# Side-chain changes in a minibinder against acylphosphatase

The target is a vertebrate acylphosphatase, a small enzyme that hydrolyses acyl phosphates. The site in question takes in a loop bearing glycine, valine and phenylalanine, the charged helix that follows it, and parts of the nearby strands and loops.

Target sequence: FVKTPPWRDAFCMETNDSKNRFTMSTARLHSVDYEIFGDVQGVFFRKYTEEQGRKLGVVGWVKNTPKGTVVGQVQGSPEKVAIMKNWLRNVGSPMSQIDEARFSNEKEVPSLEFTNF

The binder is a helical protein of 77 residues that meets this site mainly through helices 1 and 3.

Starting binder sequence: PLNLSAKTLETILSGISSSLRKMARRGKVDFLKENADSIMMVFYFLVKEYLIASGDKEHALEQLQDMIDFFKEVEAQ

A model of the two together, with the target as the first chain:
């Protein structure tokens, strides 16, 4: 039954968040450039990249290069960008075969530079 | 129309593209040049079937343009 002293147990009675963050709604935005090597052209890689980007809520662009790679940029929250990078490295379109994914120019940006994917 | 799903047509188109690109990497350029018109005719038909099944004009046109660009590169070799 016993009630504990309020100031000491306020720490124990509060909802704990492992990050100790309470309010901040400001989203940090990350940007990364990518180049994907492998059998990645003509296999709807761009379509699936756009679809995955829309699903995650990231923005950017994707295109084929003359040397047979796929390049682009991804922007969004750090955790969504990390998920997109994993998808670009390890998943891709159903018929693609990804040999290597290179990421560069990872940086924080003050705002999104694109409206969608 | 062939009555194939959009997903099946994606797989078919992707498989054709992957095979042709592998042929080019393996030096089969003369075969590709000799058969480009026939291959493009079949590929174009299948892209139209994909458009019918999917309604996805943007990505249908991308697949067609990708193959056109591929054969332009082959012809330049």
């Amino acid at each position: 039954f016993v009630k504990t002293p309020p100031w000491r147990d306020a720490f124990c009675m509060e909802t704990n968040d492992s990050k100790n963050r309470f309010t901040m709604s400001t989203a940090r935005l990350h940007s990364v450039d990518y180049e994907i090597f492998g059998d990645v052209q003509g296999v709807f890689f761009r379509k699936y990249t756009e679809e995955q980007g829309r699903k995650l809520g990231v923005v950017g662009w994707v295109k084929n290069t003359p040397k047979g790679t796929v390049v682009g940029q991804v922007q969004g929250s750090p955790e969504k960008v990390a998920i997109m990078k994993n998808w670009l490295r390890n998943v891709g379109s159903p018929m693609s075969q990804i040999d290597e994914a290179r990421f560069s120019n990872e940086k924080e940006v003050p705002s999104l530079e694109f409206t969608n994917f | 129309p062939l009555n194939l799903s959009a997903k099946t047509l994606e797989t078919i188109l992707s498989g054709i593209s992957s095979s042709l690109r592998k042929m080019a990497r393996r030096g089969k350029v003369d075969f590709l040049k000799e058969n480009a018109d026939s291959i493009m005719m079949v590929f174009y038909f299948l892209v139209k079937e994909y458009l019918i099944a999917s309604g996805d004009k943007e990505h249908a046109l991308e697949q067609l343009q990708d193959m056109i660009d591929f054969f332009k590169e082959v012809e330049a070799q």

All structures and binding effects here are predicted by computation, and none is measured at the bench. Each variant is built on the running best and compared with it.

## Charged edges and the central loop

The first variant combines K22R and M41R. Should both be adopted, the target is predicted to be held more tightly. Binder position 22, on helix 1, only grazes target Asp39 as either lysine or arginine, and position 41, on helix 2, has no lasting target contact before or after. The contacts don't explain the gain, and neither change can be credited alone. Both enter the running best.

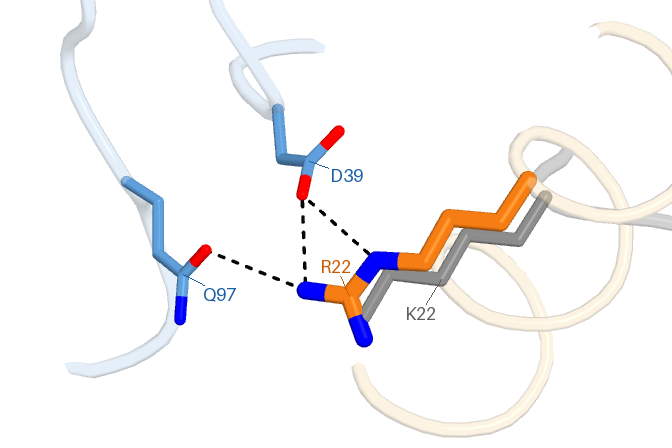
K22R beside target Asp39 and Gln97, with the old side chain in gray, the new one in orange and target residues in blue. Dashes in these pictures mark polar contacts in a single prediction; only those that persist from model to model count as bonds in the text.

Predicted affinity following R22L, with the running best as reference, decreases sharply. Binder Arg22 only brushes target Asp39, yet with leucine there the binder cannot be placed reliably. A positive charge near that aspartate may matter even without close contact. Arginine stays.

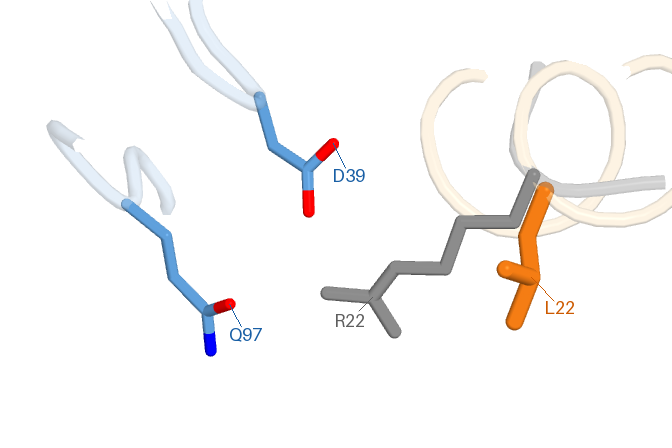
R22L laid onto the earlier design's pose, with target Asp39 and Gln97.

Should the binder carry E62R, its affinity is expected to fall steeply. Glu62, on binder helix 3, lies against target Arg46 and forms a salt bridge with it. The variant has no dependable bound structure, plausibly because an attractive pair becomes two adjacent positive charges. Glutamate is kept.

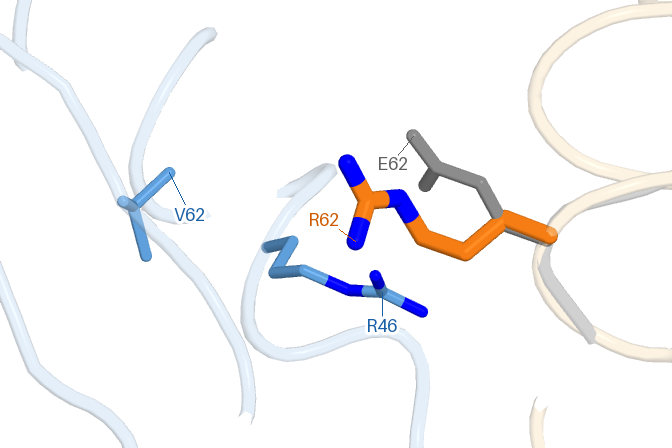
E62R laid onto the earlier design's pose, with target Arg46 and Val62.

Should S14H be adopted, the modelled hold on the target will be far weaker. Ser14, on binder helix 1, fits against target Val43 and Met95, whereas the histidine variant yields no trustworthy complex. The ring is probably too large for that space, and the change is dropped.

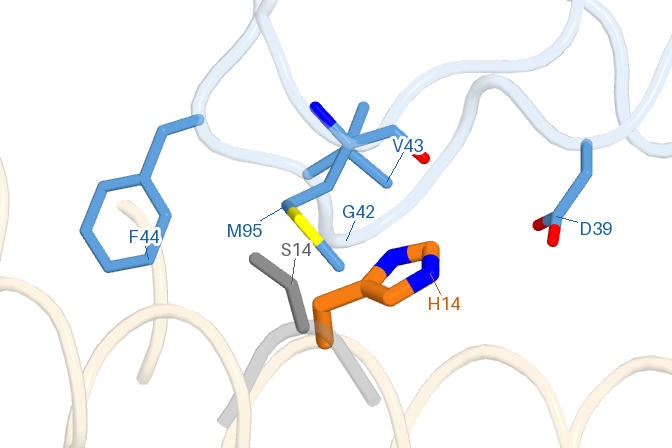
S14H among target Asp39, Gly42, Val43, Phe44 and Met95.

Following Q63L, computed affinity stays about level with the running best. Binder Gln63, on helix 3, rests on target Gly42 and Phe44, and leucine does likewise. Covering this part of the loop seems possible with either a polar or a nonpolar side chain. With no clear gain, glutamine remains.

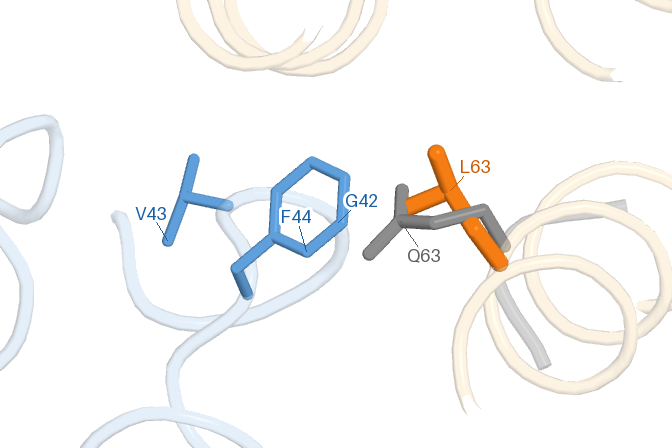
Q63L with target Gly42, Val43 and Phe44.

## The target's helix and the Val43–Met95 patch

Should the binder carry E58K, its predicted affinity will rise. Glu58, on binder helix 3, sits close to target Glu50, putting two negative charges together. Lysine forms a salt bridge with that same residue, so the likely benefit is a repulsion turned into an attraction. E58K joins the running best.

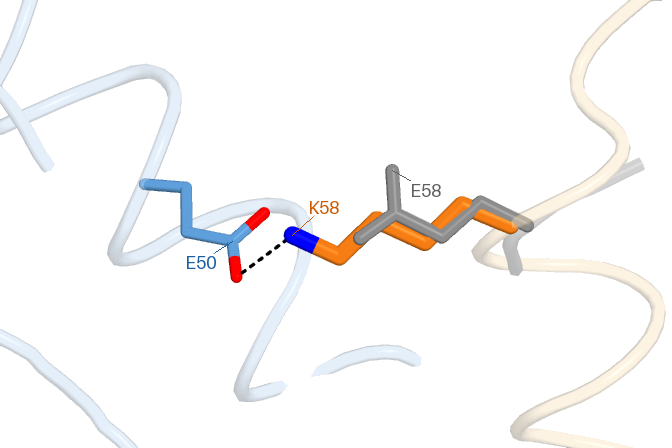
E58K with target Glu50.

Should E10M and D66L be adopted together, the target is expected to be held much more weakly. On helix 1, binder Glu10 lies against target Phe44 and Tyr48, with a salt bridge to target Lys47 and a hydrogen bond to the tyrosine. On helix 3, binder Asp66 pairs with target Arg46 and hydrogen bonds to target Asn64. The variant cannot be positioned with confidence. Its nonpolar side chains presumably fail to replace those polar links, though the loss can't be divided between them. Neither is kept.

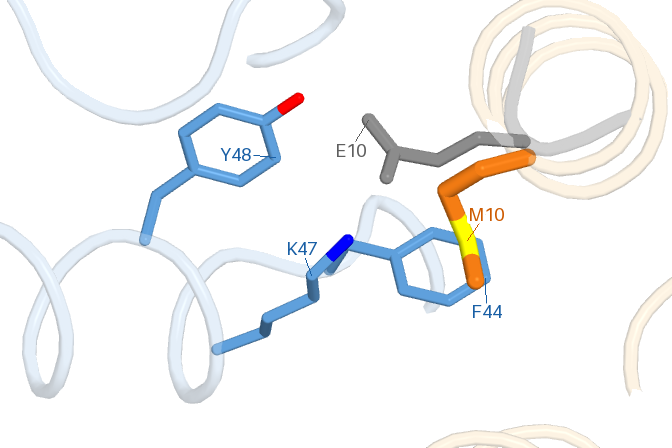
E10M laid onto the earlier design's pose, with target Phe44, Lys47 and Tyr48.

Modelled affinity following S14I decreases relative to the running best. Isoleucine retains the serine's contacts with target Val43 and Met95 and adds target Phe44, but binder Gln63 loses a hydrogen bond to the backbone of target Gly42. The branched side chain may nudge the binder away from the loop, so added contact need not mean a better fit. Serine stays.

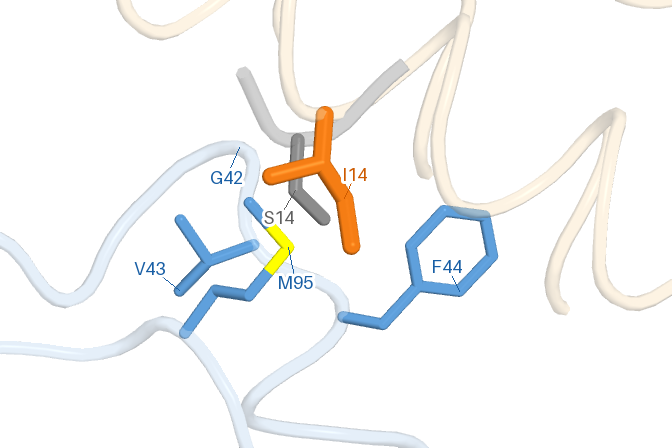
S14I with target Gly42, Val43, Phe44 and Met95.

Should the binder carry E62V, its computed affinity will fall a long way. Valine cannot make the salt bridge from binder Glu62 to target Arg46, and no reliable complex emerges, even though the change also removes a like charge near target Glu50. Since a neutral replacement fares badly too, repulsion alone is unlikely to explain E62R: the bridge itself seems important. The change is discarded.

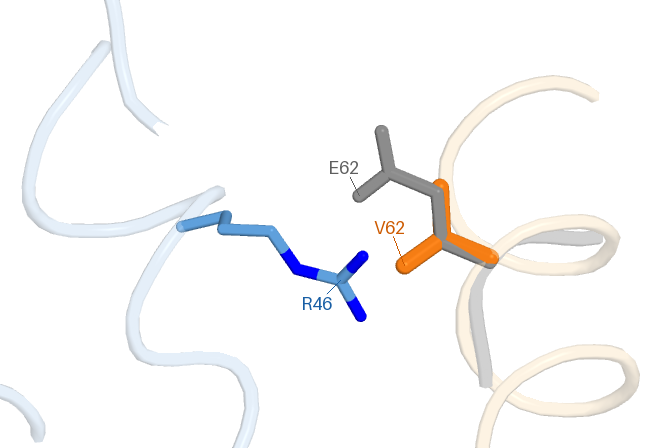
E62V laid onto the earlier design's pose, with target Arg46.

Should S18I be adopted, the target is predicted to be held more tightly. In the running best, Ser18 on helix 1 hardly reaches target Val43 and Met95. Isoleucine settles against both and against target Asp39, while binder Arg22 gains a hydrogen bond to target Gln97. There appears to be room here for hydrophobic bulk, unlike at position 14 just one helical turn away. S18I is carried forward.

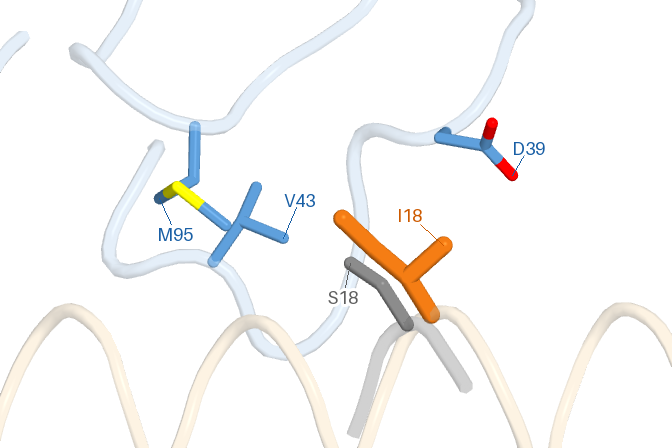
S18I with target Asp39, Val43 and Met95.

## Along helix 1 and across to helix 3

Following K7M with D66W, predicted affinity is roughly maintained. Binder Lys7, on helix 1, hydrogen bonds to target Tyr48, which methionine merely skims. Binder Trp66 trades the aspartate's links to target Arg46 and Asn64 for a hydrogen bond to target Gln41 and contact with target Gln41 and Gly42. Elsewhere, binder Arg21 stops leaning on that glutamine, and binder Gln63 loses its hydrogen bond to the backbone of target Phe44. Gains and losses may cancel, and neither change is taken up.

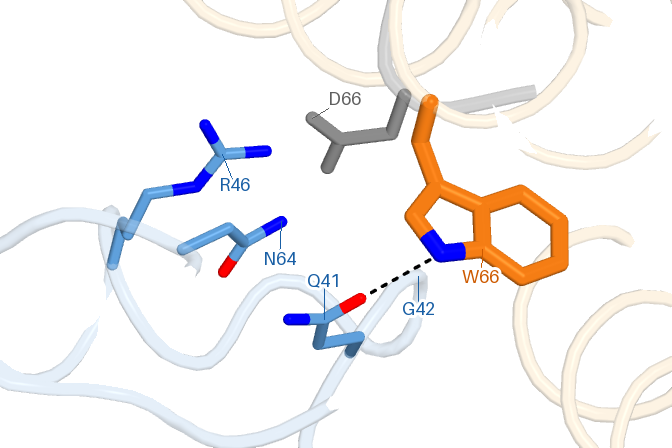
D66W with target Gln41, Gly42, Arg46 and Asn64.

Should the binder carry E10W and R22S, its affinity is expected to drop heavily. Binder Trp10 spreads over target Phe44, Tyr48, Pro94 and Met95, but lacks the glutamate's bonds to target Lys47 and Tyr48. Binder Arg22 by now has a salt bridge to target Asp39 as well as its bond to target Gln97, and serine keeps neither.

The effects spread: binder Lys7 and Tyr50 lose their hydrogen bonds to target Tyr48 and Lys47 respectively, and binder Ile18 comes off target Asp39. A new salt bridge from binder Asp56 to target Lys47 apparently does not compensate. Either change could be responsible, and both are dropped.

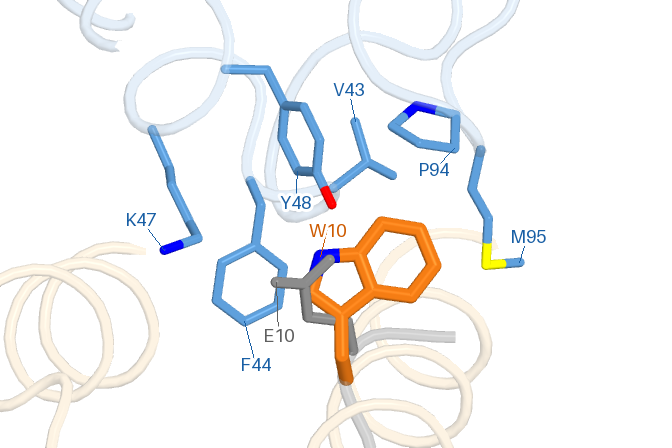
E10W with target Val43, Phe44, Lys47, Tyr48, Pro94 and Met95.

Should S17R be adopted, the computed grip on the target will be much weaker. Binder Ser17, on helix 1, sits directly against target Gly42 and hydrogen bonds to its backbone. With arginine, the bound arrangement becomes uncertain, probably because so close an approach leaves no room for a long side chain. Serine is retained.

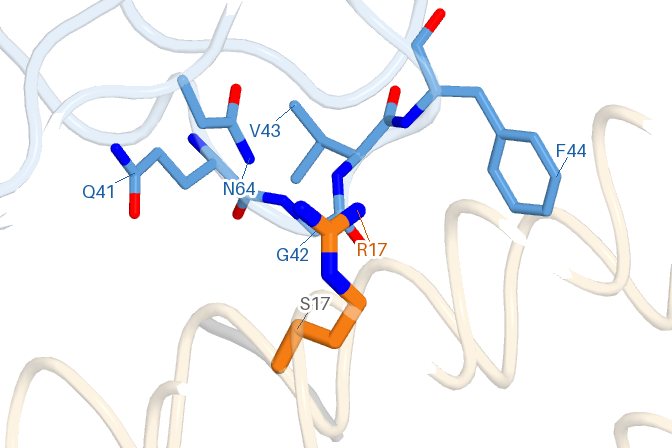
S17R laid onto the earlier design's pose, with target Gln41, Gly42, Val43, Phe44 and Asn64.

Modelled affinity following R22K, with the running best as reference, is about the same. Lysine only grazes target Asp39, giving up arginine's salt bridge there and its hydrogen bond to target Gln97, and binder Ile18 also loses touch with the aspartate. Set beside R22L, this suggests that positive charge matters more than those particular bonds. It also cautions against crediting K22R alone for the first variant's gain. Arginine stays.

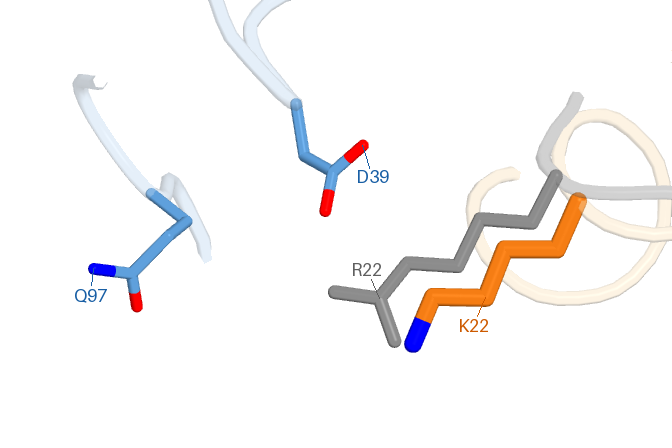
R22K with target Asp39 and Gln97.

Should the binder carry S14K, its predicted affinity will fall sharply. Lysine adds target Phe44 to the serine's contacts with target Val43 and Met95, but other contacts along helix 1 give way. Binder Thr11 leaves target Met95, while binder Ile18 and Arg22 lose their contact and salt bridge, respectively, with target Asp39. Crowding is again the likely cause, perhaps worsened by a charge in nonpolar surroundings. The change is not kept.

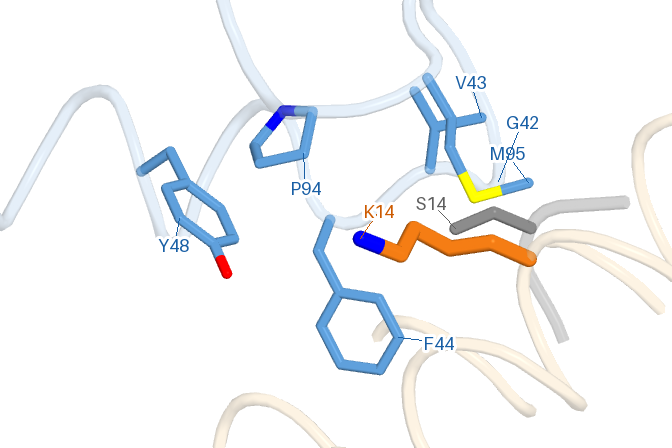
S14K with target Gly42, Val43, Phe44, Tyr48, Pro94 and Met95.

## Helix 3 around position 63

Should Q63I be adopted, the target is expected to be held about equally tightly. Binder Gln63 hydrogen bonds to the backbone of target Gly42 and Phe44, and isoleucine lies against both residues without those bonds. As with leucine, nonpolar contact seems an adequate substitute. The running best is unchanged.

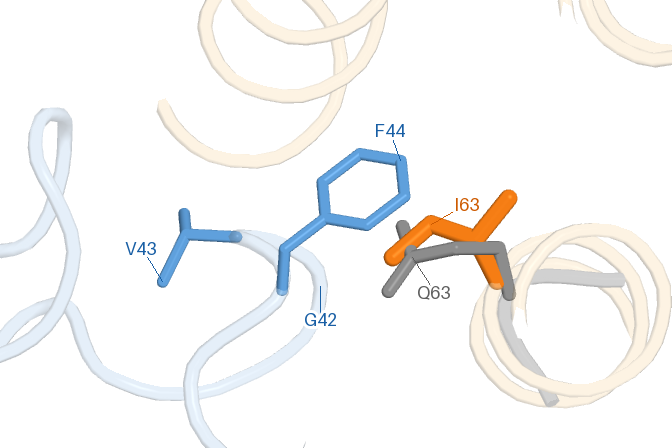
Q63I with target Gly42, Val43 and Phe44.

Computed affinity following M67L is essentially maintained. Neither side chain at this helix 3 position makes persistent contact with the target, which fits the neutral result. Binder Arg21 picks up a hydrogen bond to the backbone of target Gln41 without evident benefit, and methionine remains.

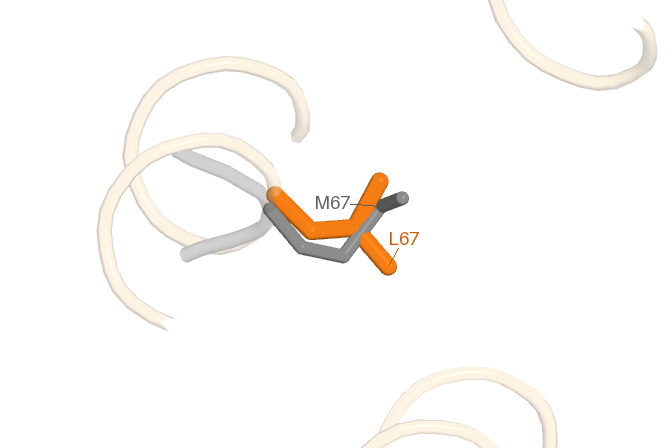
M67L, with no target residue near enough to be drawn.

Should the binder carry R22V and Q63M, its modelled affinity will fall. Binder Val22 loses arginine's links to target Asp39 and Gln97. Binder Met63 still covers target Gly42 and Phe44 but forgoes the backbone hydrogen bonds. Binder Ile18 also slips off target Asp39, and binder Arg21 loses its hydrogen bond to target Gln41. The earlier single changes make the lost charge at position 22 the likelier cause, though this pair cannot establish that. Neither is adopted.

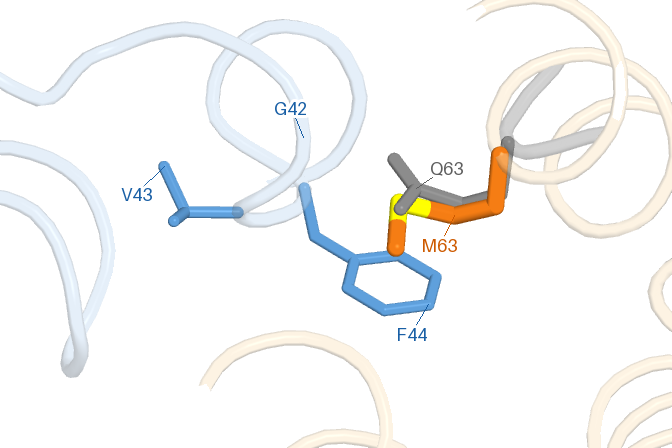
Q63M with target Gly42, Val43 and Phe44.

## The interface as a whole

The best design overall carries S18I, K22R, M41R and E58K, and is predicted to bind far better than the starting design, with a confidently modelled interface.

Final binder sequence: PLNLSAKTLETILSGISISLRRMARRGKVDFLKENADSIMRVFYFLVKEYLIASGDKKHALEQLQDMIDFFKEVEAQ

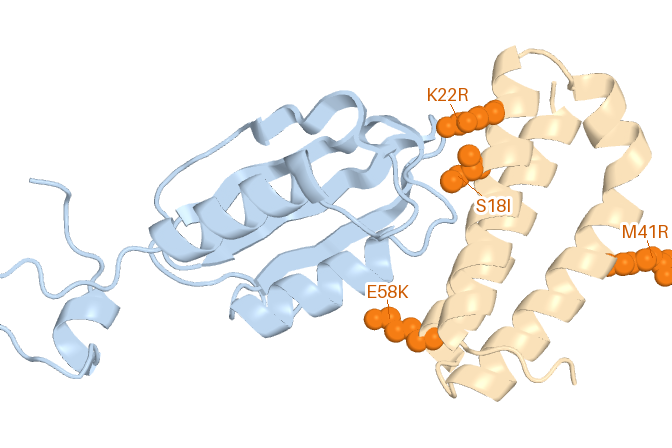
The whole final complex, with the target in pale blue, the binder in pale orange and side chains that differ from the start as orange spheres.

On binder helix 1, the predictions favor small residues where it runs closest to the target's loop: Ser14 against target Val43 and Met95, and Ser17 against target Gly42. Position 18 benefits from the larger, hydrophobic isoleucine. On helix 3, position 63 covers target Gly42 and Phe44 about equally well as glutamine, leucine or isoleucine. Binder Leu13 and Tyr50 also rest on target Phe44, although no variant tests them.

Around that centre, the predictions favor complementary charges: arginine or lysine at binder position 22 near target Asp39, lysine at 58 opposite target Glu50, and glutamate at 62 opposite target Arg46. Binder Glu10, facing target Lys47 and Tyr48, looks worth keeping, though the evidence comes only from paired changes. Position 66 seems more adaptable, accepting tryptophan alongside K7M. The things to avoid are bulk at binder positions 14 and 17, loss of the positive charge at 22 or the negative charge at 62, and an acidic side chain at 58.